# Reading a minibinder's interface with a radical SAM protein

The binder covers two neighbouring strands of the target and the loops beside them, a surface that mixes exposed backbone, polar side chains and hydrophobic patches. The target is a radical SAM protein from Flavobacteriaceae, possibly just one domain of it.

Target sequence: MRTSKIVLLVLVCFFSINCKENQSRKKTPEELRQELRQNEHSNPLDYISVTEATITPQRKKVKKAVLFKKAKYVDDGAIINGYIQNKASLAKFKDVKLKVTYYSNTQSIISEKTFILYEYYYPNTTESFTIKVYPPESYSNLNINVINAIGE

Starting minibinder, 77 residues: QGLDLTPAQRRVFRFALRQYRNWRRAQAGLPPAANDDDDAADGPDVPYSITLRDNRLTLNIDGRELDFTPEQADALQ

Structure prediction before any mutation:
């Protein structure tokens, strides 16, 4: 009976000690940096994006101009030149996956193509990229966006 | 601003404005806008390039460079 009362008192003290874990405290600079790095690593699409794109159709000659015949040209897709911005403060990203989506006049998706940029994108940088694309013959508009990247 | 464009150059210009509008919508997480213009079926026959940015549309049509702020580009639609 005396040991039973002592054990109960000790248990109450342990519960009282544990109740203080809910106190809010200031985070150290290192804890804040670690939270930011984890957030950047877990949410790449909040930090890495395409900020600029230039689309230039390409043509190639298939017949030379000769006497009494003009040169003949056909479409040869397009070049997209653009920029990848990494707004993260700590994380670098690699293997940025781009999606190019082509829409009809009715805004239905005609096709989608993915491209992987095998480059490093360091914190707070903007770097150029170039891709060759072959749009469908009759599209109304296209979109290009980042759909994945690997944080480090 | 009054622009003296050929019919082919006007088609590229409308196409570029459509690309720009939908670029901005995608940046905001929105689907493409409905297209009321039926010129999209005829591909342009003049050389061009279209540069899309969050805050500027740059268009080169047949060697002629045109720069627009978002406000200017919106006013042309």
């Amino acid at each position: 009976m005396r040991t039973s009362k002592i054990v109960l008192l000790v248990l109450v003290c342990f519960f009282s000690i544990n109740c203080k874990e809910n106190q809010s405290r200031k985070k150290t600079p290192e804890e804040l940096r670690q939270e930011l790095r984890q957030n950047e690593h877990s949410n790449p699409l909040d930090y890495i994006s395409v900020t600029e794109a230039t689309i230039t159709p390409q043509r190639k000659k298939v017949k030379k101009a000769v006497l009494f015949k003009k040169a003949k040209y056909v479409d040869d897709g397009a070049i997209i030149n653009g920029y990848i911005q990494n707004k993260a403060s700590l994380a670098k990203f690699k293997d940025v996956k781009l999606k190019v989506t082509y829409y009809s006049n009715t805004q239905s998706i005609i096709s989608e193509k993915t491209f992987i940029l095998y480059e490093y994108y360091y914190p707070n940088t903007t770097e150029s990229f170039t891709i060759k694309v072959y749009p469908p013959e009759s599209y109304s508009n296209l979109n290009i966006n980042v759909i994945n990247a690997i944080g480090e | 601003q009054g622009l003296d464009l050929t019919p082919a150059q006007r088609r590229v210009f409308r196409f570029a404005l459509r690309q720009y509008r939908n670029w901005r919508r995608a940046q905001a997480g929105l689907p493409p806008a409905a297209n009321d213009d039926d010129d999209a079926a005829d591909g342009p026959d003049v050389p061009y390039s279209i540069t899309l940015r969050d805050n500027r549309l740059t268009l080169n049509i047949d060697g002629r460079e045109l720069d627009f702020t978002p406000e200017q580009a919106d006013a042309l639609q």

The binder's first strand pairs with target A53 and I55. Its first helix lies across target Y139 to L142 and reaches V50 and A53, while a long loop meets target Y103, N105 and Q107.

All structures and outcomes here are computed predictions, not experimental measurements. Each trial mutates the parent sequence, meaning the best binder so far, and is compared with it.

## Trial 1: A40P

Binder A40, in the long loop, only grazes target Y139 and S140. What happens when it becomes proline?

Prediction: The variant ranks higher and becomes the parent sequence. P40 makes no lasting target contact, but binder W23 now rests against target T51 and E52. Proline restricts the backbone, so it may help indirectly by shaping the loop.

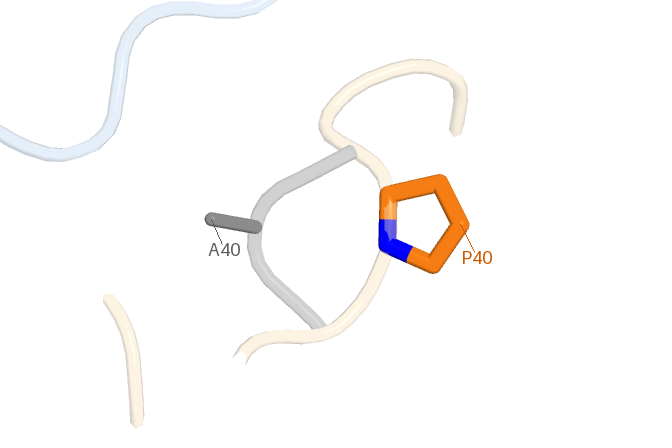
A40P, with the old binder laid onto the new pose, the old side chain gray and the new one orange; target residues, blue in close-ups, are too distant to be drawn. Dashes in these pictures mark polar contacts in a single prediction; the text counts only contacts that most of the models share.

## Trial 2: Y48F

Y48, on the binder's first strand, leans against target P57. Does it matter if phenylalanine keeps the ring but drops the hydroxyl?

Prediction: This design ranks far lower, and the model cannot place it reliably on the target. The hydroxyl may matter, though contact with P57 does not explain why.

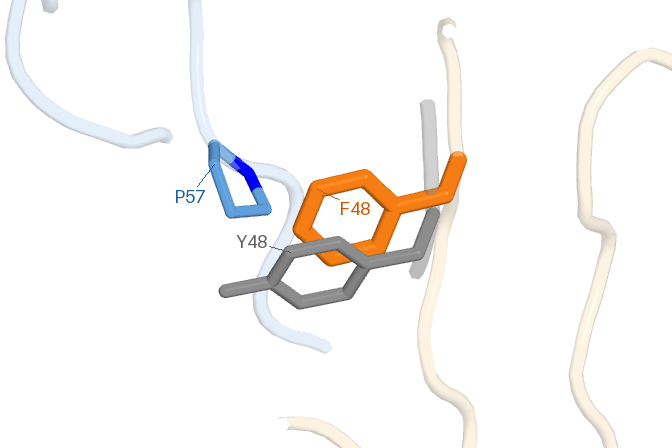
Y48F beside target P57.

## Trial 3: Y48I

The parent sequence still has binder Y48 against target P57. How does branched, nonaromatic isoleucine fare there?

Prediction: By the model, the variant is far less likely to bind, and its placement is uncertain. Hydrophobicity alone appears insufficient at this position.

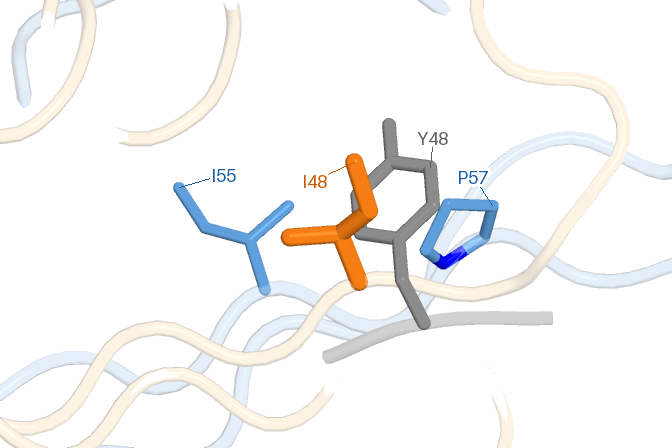
Y48I, laid onto the parent's pose, with target I55 and P57.

## Trial 4: W23Q

Binder W23, in the first helix, lies against target T51, E52 and A53. What follows from substituting the smaller, polar glutamine?

Prediction: The design ranks far lower, with no dependable binding arrangement. Tryptophan's broad ring probably covers this stretch of strand in a way that a slim amide cannot.

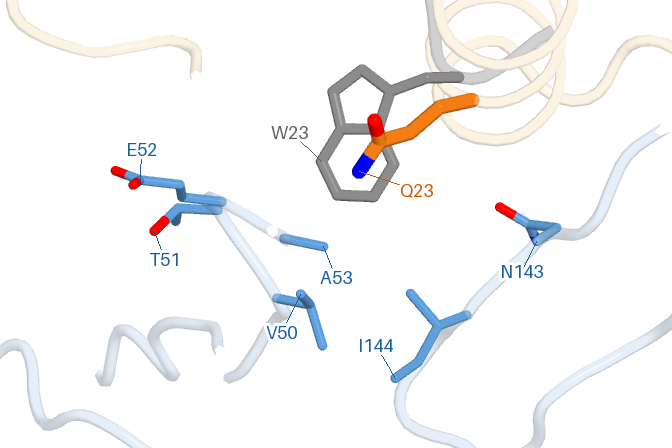
W23Q, laid onto the parent's pose, with target V50 to A53, N143 and I144.

## Trial 5: A26N and D42F

Binder A26, in the first helix, just brushes target N143, while D42 in the loop has no stable partner. What do asparagine and phenylalanine do together?

Prediction: The pair ranks far higher and is carried into the parent sequence. N26 sits against target N143 and hydrogen-bonds to N145, and F42 lies against target E137. Binder Q19 also gains packing with target I55 and L142, and binder Q27 hydrogen-bonds to the backbone of target V50.

An amide suits an asparagine-rich surface, and replacing aspartate may ease repulsion near the target's glutamate. Either mutation, or both, could account for the gain.

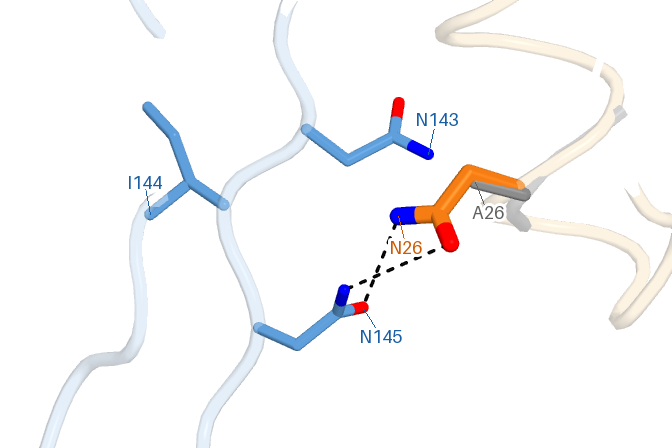
A26N with target N143, I144 and N145.

## Trial 6: P32D

In the binder's loop, P32 nestles against target Y103 and Q107. How does aspartate compare?

Prediction: Binding is far less likely, by the model, which settles on no trustworthy pose. Proline plausibly supplies both a rigid bend and a nonpolar face for the tyrosine, and charged aspartate offers neither.

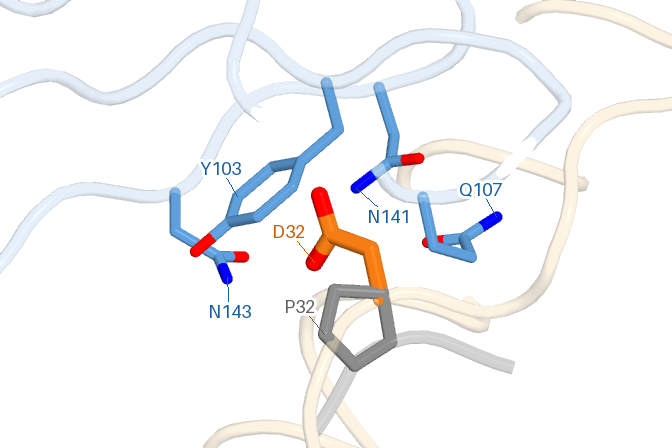
P32D, laid onto the parent's pose, with target Y103, Q107, N141 and N143.

## Trial 7: N22Q and D38N

Binder N22, in the helix, touches and hydrogen-bonds to target N141. The backbone of loop residue D38 hydrogen-bonds to target N105. What comes of lengthening the first and neutralizing the second?

Prediction: The ranking hardly moves, so the parent sequence stays. Q22 still touches N141 but without the hydrogen bond, N38 only skims N105, and binder N35 loses its bond to N105. These exposed bonds may add little, since water can replace them.

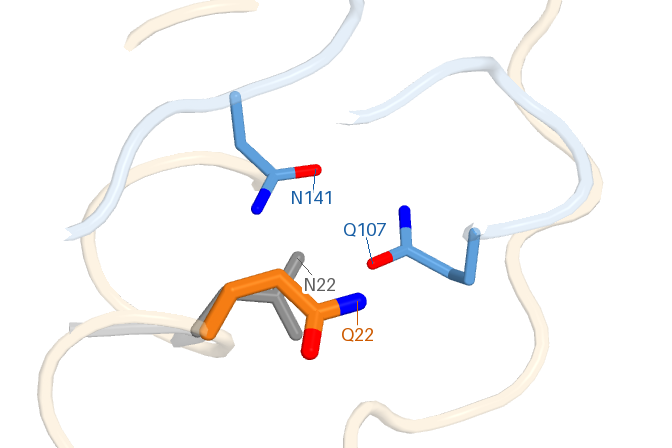
N22Q with target Q107 and N141.

## Trial 8: P40L and L52V

Binder P40 lightly touches target N105, S138 and Y139, while L52 pairs its strand backbone with target A53. What is the effect of leucine at 40 and valine at 52?

Prediction: The double mutant ranks lower. V52 keeps the pairing and adds packing with A53, and L40 grazes Y139. However, binder P32 loses contact with target Q107, and binder R53 loses its salt bridge to target E52. A looser loop would fit trial 1, but the valine could also be responsible.

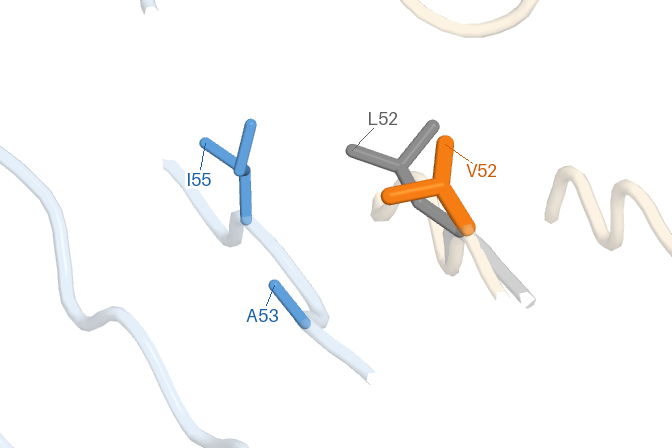
L52V with target A53 and I55.

## Trial 9: A33D

Binder A33, in the loop, hydrogen-bonds through its backbone to target Q107. Does adding a negative charge change the outlook?

Prediction: It is about as likely to bind as the parent sequence, by the model. D33 makes only faint contact with Q107, and binder N35 again loses its bond to target N105. Neither bond seems essential.

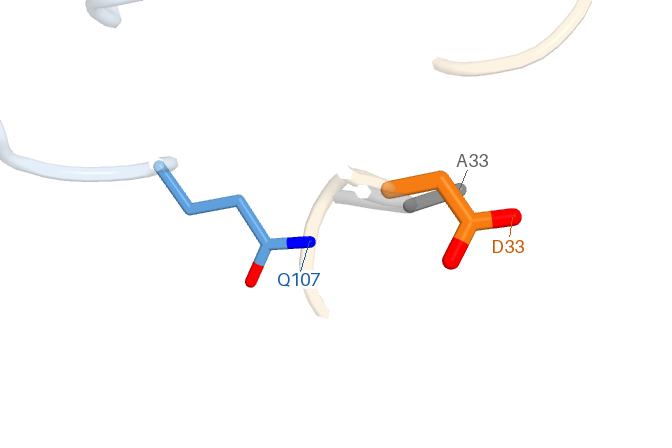
A33D beside target Q107.

## Trial 10: D37S and D38N

Binder D37 has no consistent target contact, and D38 bonds through its backbone to target N105. What if both loop residues lose their charge?

Prediction: The variant ranks about level with the parent sequence, which is retained. S37 brushes N105, and N38 hydrogen-bonds to it. That neutral target residue apparently has no need for acidic partners.

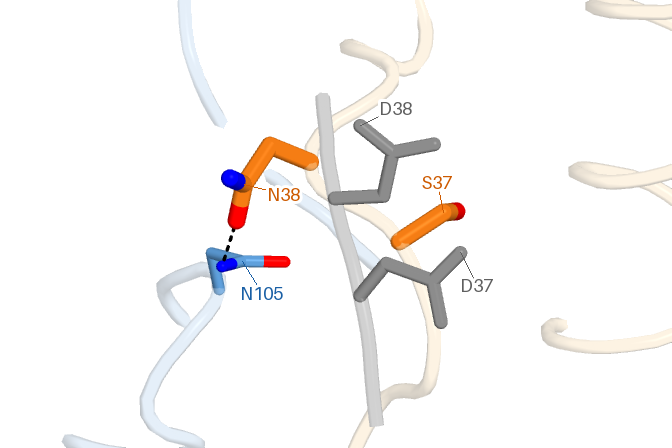
D37S and D38N beside target N105.

## Trial 11: D45G

Binder loop residue D45 forms a salt bridge with target R59. What does removing its side chain do?

Prediction: The ranking is essentially unchanged, although G45 holds no lasting contact. A salt bridge at the interface's edge may barely repay the cost of shedding water.

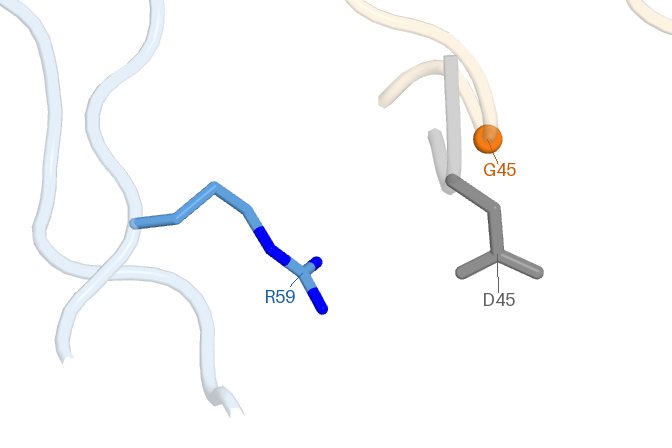
D45G near target R59.

## Trial 12: Q27V and Y48S

Binder Q27, in the helix, hydrogen-bonds to the backbone of target V50, and Y48 rests on target P57. How do valine and serine fare in their places?

Prediction: The design ranks roughly the same and is not adopted. V27 leaves the target, S48 grazes target I55, T56 and P57, and binder F42 now reaches P57.

Serine shares tyrosine's hydroxyl, which phenylalanine and isoleucine lack. Alternatively, F42, absent from those earlier trials, may cover for the missing ring. With Q27V also present, the cause remains open.

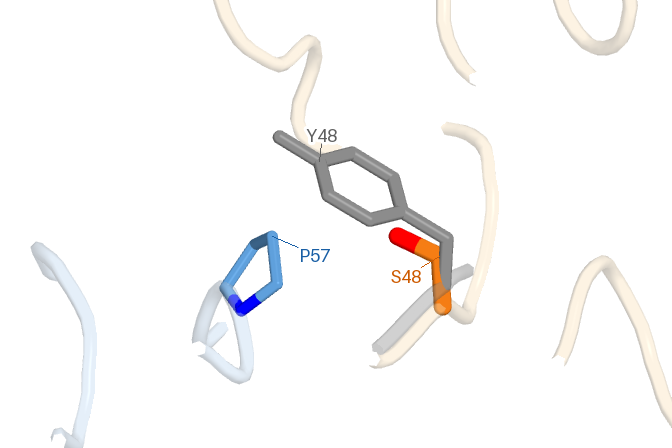
Y48S beside target P57.

## Trial 13: N35F and D54Y

Binder N35 touches and hydrogen-bonds to target N105, while D54, in another loop, skims target T51. What do two aromatic replacements bring?

Prediction: By the model, binding is about equally likely. F35 forms a backbone-to-backbone hydrogen bond with N105, and Y54 still only skims T51. Binder F15 gains contact with target S140 and binder N22 bonds to target Q107, but binder R18 loses its bond to the S140 backbone. These exchanges may cancel out.

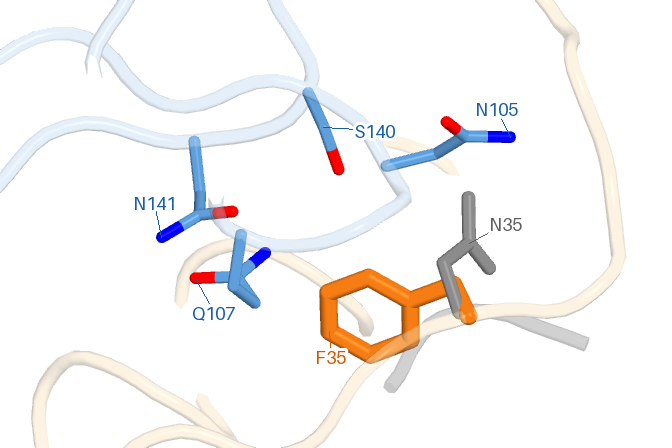
N35F with target N105, Q107, S140 and N141.

## Trial 14: D54E

Binder D54 sits at the fringe of target T51. Does a longer acidic side chain make a difference?

Prediction: There is no real shift in rank. E54 touches T51 just as lightly, suggesting that this position lies mostly outside the interface.

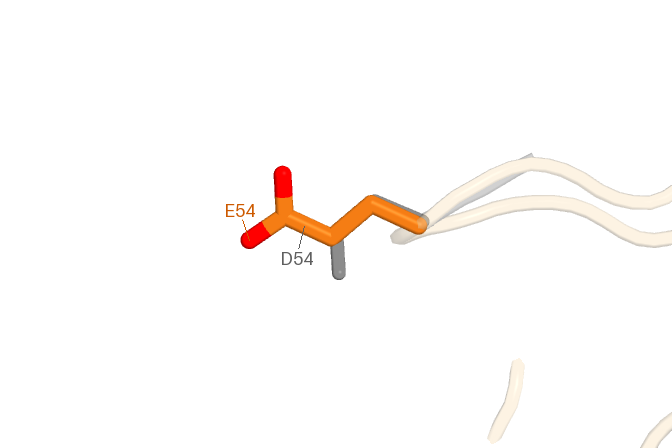
D54E, with no target residue close enough to be drawn.

## Trial 15: I50W

I50, on the binder's first strand, pairs its backbone with target I55. What happens with tryptophan's larger ring here?

Prediction: The variant ranks far lower. W50 keeps the pairing and presses against target I55 and P57, and binder F42 also reaches P57. Binder Q19 gains a bond to the target S140 backbone but loses its packing with target I55 and L142, while binder Q27 releases target V50. The bulky ring probably displaces the helix, so added local contact costs fit elsewhere.

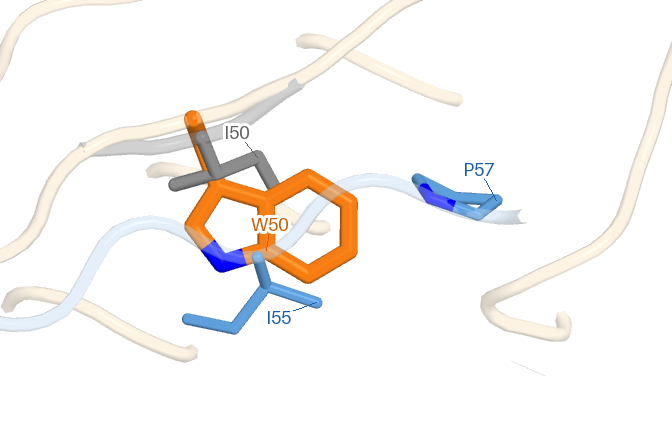
I50W with target I55 and P57.

## Trial 16: T51F

Binder T51, on the same strand, touches target E52 and T54 and hydrogen-bonds to T54. How does phenylalanine compare?

Prediction: This mutant is far less likely to bind, by the model. F51 retains only the packing with T54, and binder R53 loses its salt bridge to target E52. Small, strand-favoring threonine probably suits these polar neighbours better than a large nonpolar ring.

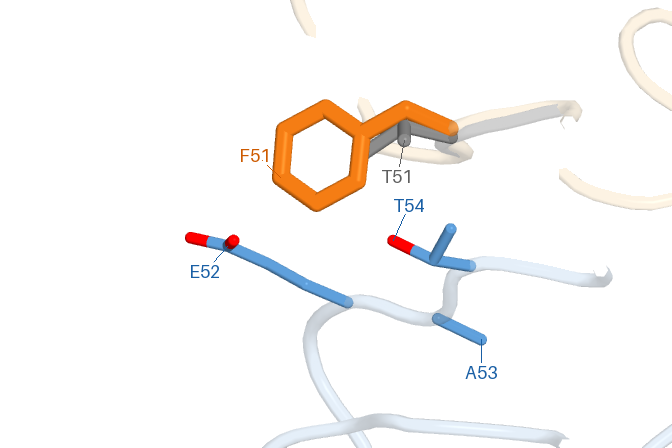
T51F with target E52, A53 and T54.

## Trial 17: D38Q

Binder D38 bonds through its backbone to target N105. What does the longer, neutral glutamine do in this loop?

Prediction: It ranks about even with the parent sequence. Q38 keeps no regular target contact, again suggesting that this bond is dispensable.

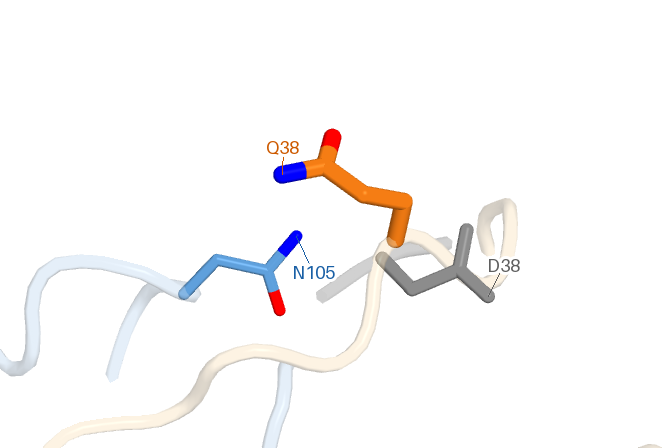
D38Q near target N105.

## What this target wants from a binder

The best design is the one from trial 5, carrying A26N, A40P and D42F. It ranks far higher than the start, and its interface is predicted with confidence.

Final sequence: QGLDLTPAQRRVFRFALRQYRNWRRNQAGLPPAANDDDDPAFGPDVPYSITLRDNRLTLNIDGRELDFTPEQADALQ

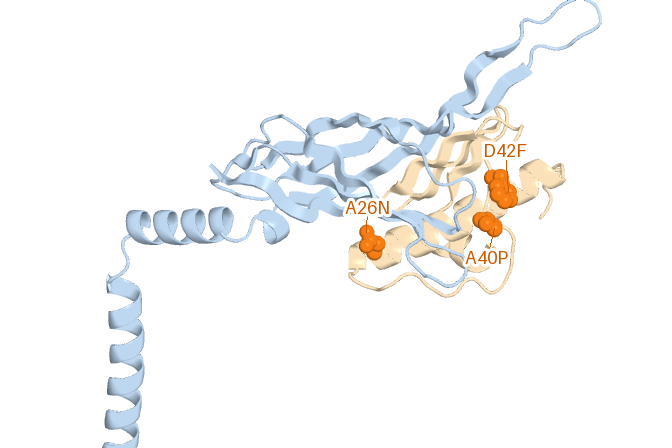
The final complex, with the target pale blue, the binder pale orange and side chains changed from the start as orange spheres.

The predictions favor a binder strand paired with target A53 and I55, with compact hydrophobic isoleucine at binder position 50 and small polar threonine at 51. In the helix, they favor tryptophan at 23 against the target strand around E52, with Q19 reaching target I55 and L142.

In the binder's loop, proline is favored at 32, against target Y103 and Q107, and at 40, probably for shape. An amide at binder 26 facing target N143 and N145 and an aromatic at 42 beside target E137 are supported as a pair. Tyrosine is the safest choice at binder 48, over target P57, although serine is tolerated alongside Q27V once F42 is present.

Binder positions 33, 35, 37, 38, 45 and 54 accept the changes tried with little predicted effect. The predictions argue against large aromatics at 50 or 51, glutamine at 23, aspartate at 32, phenylalanine or isoleucine at 48, and P40L combined with L52V.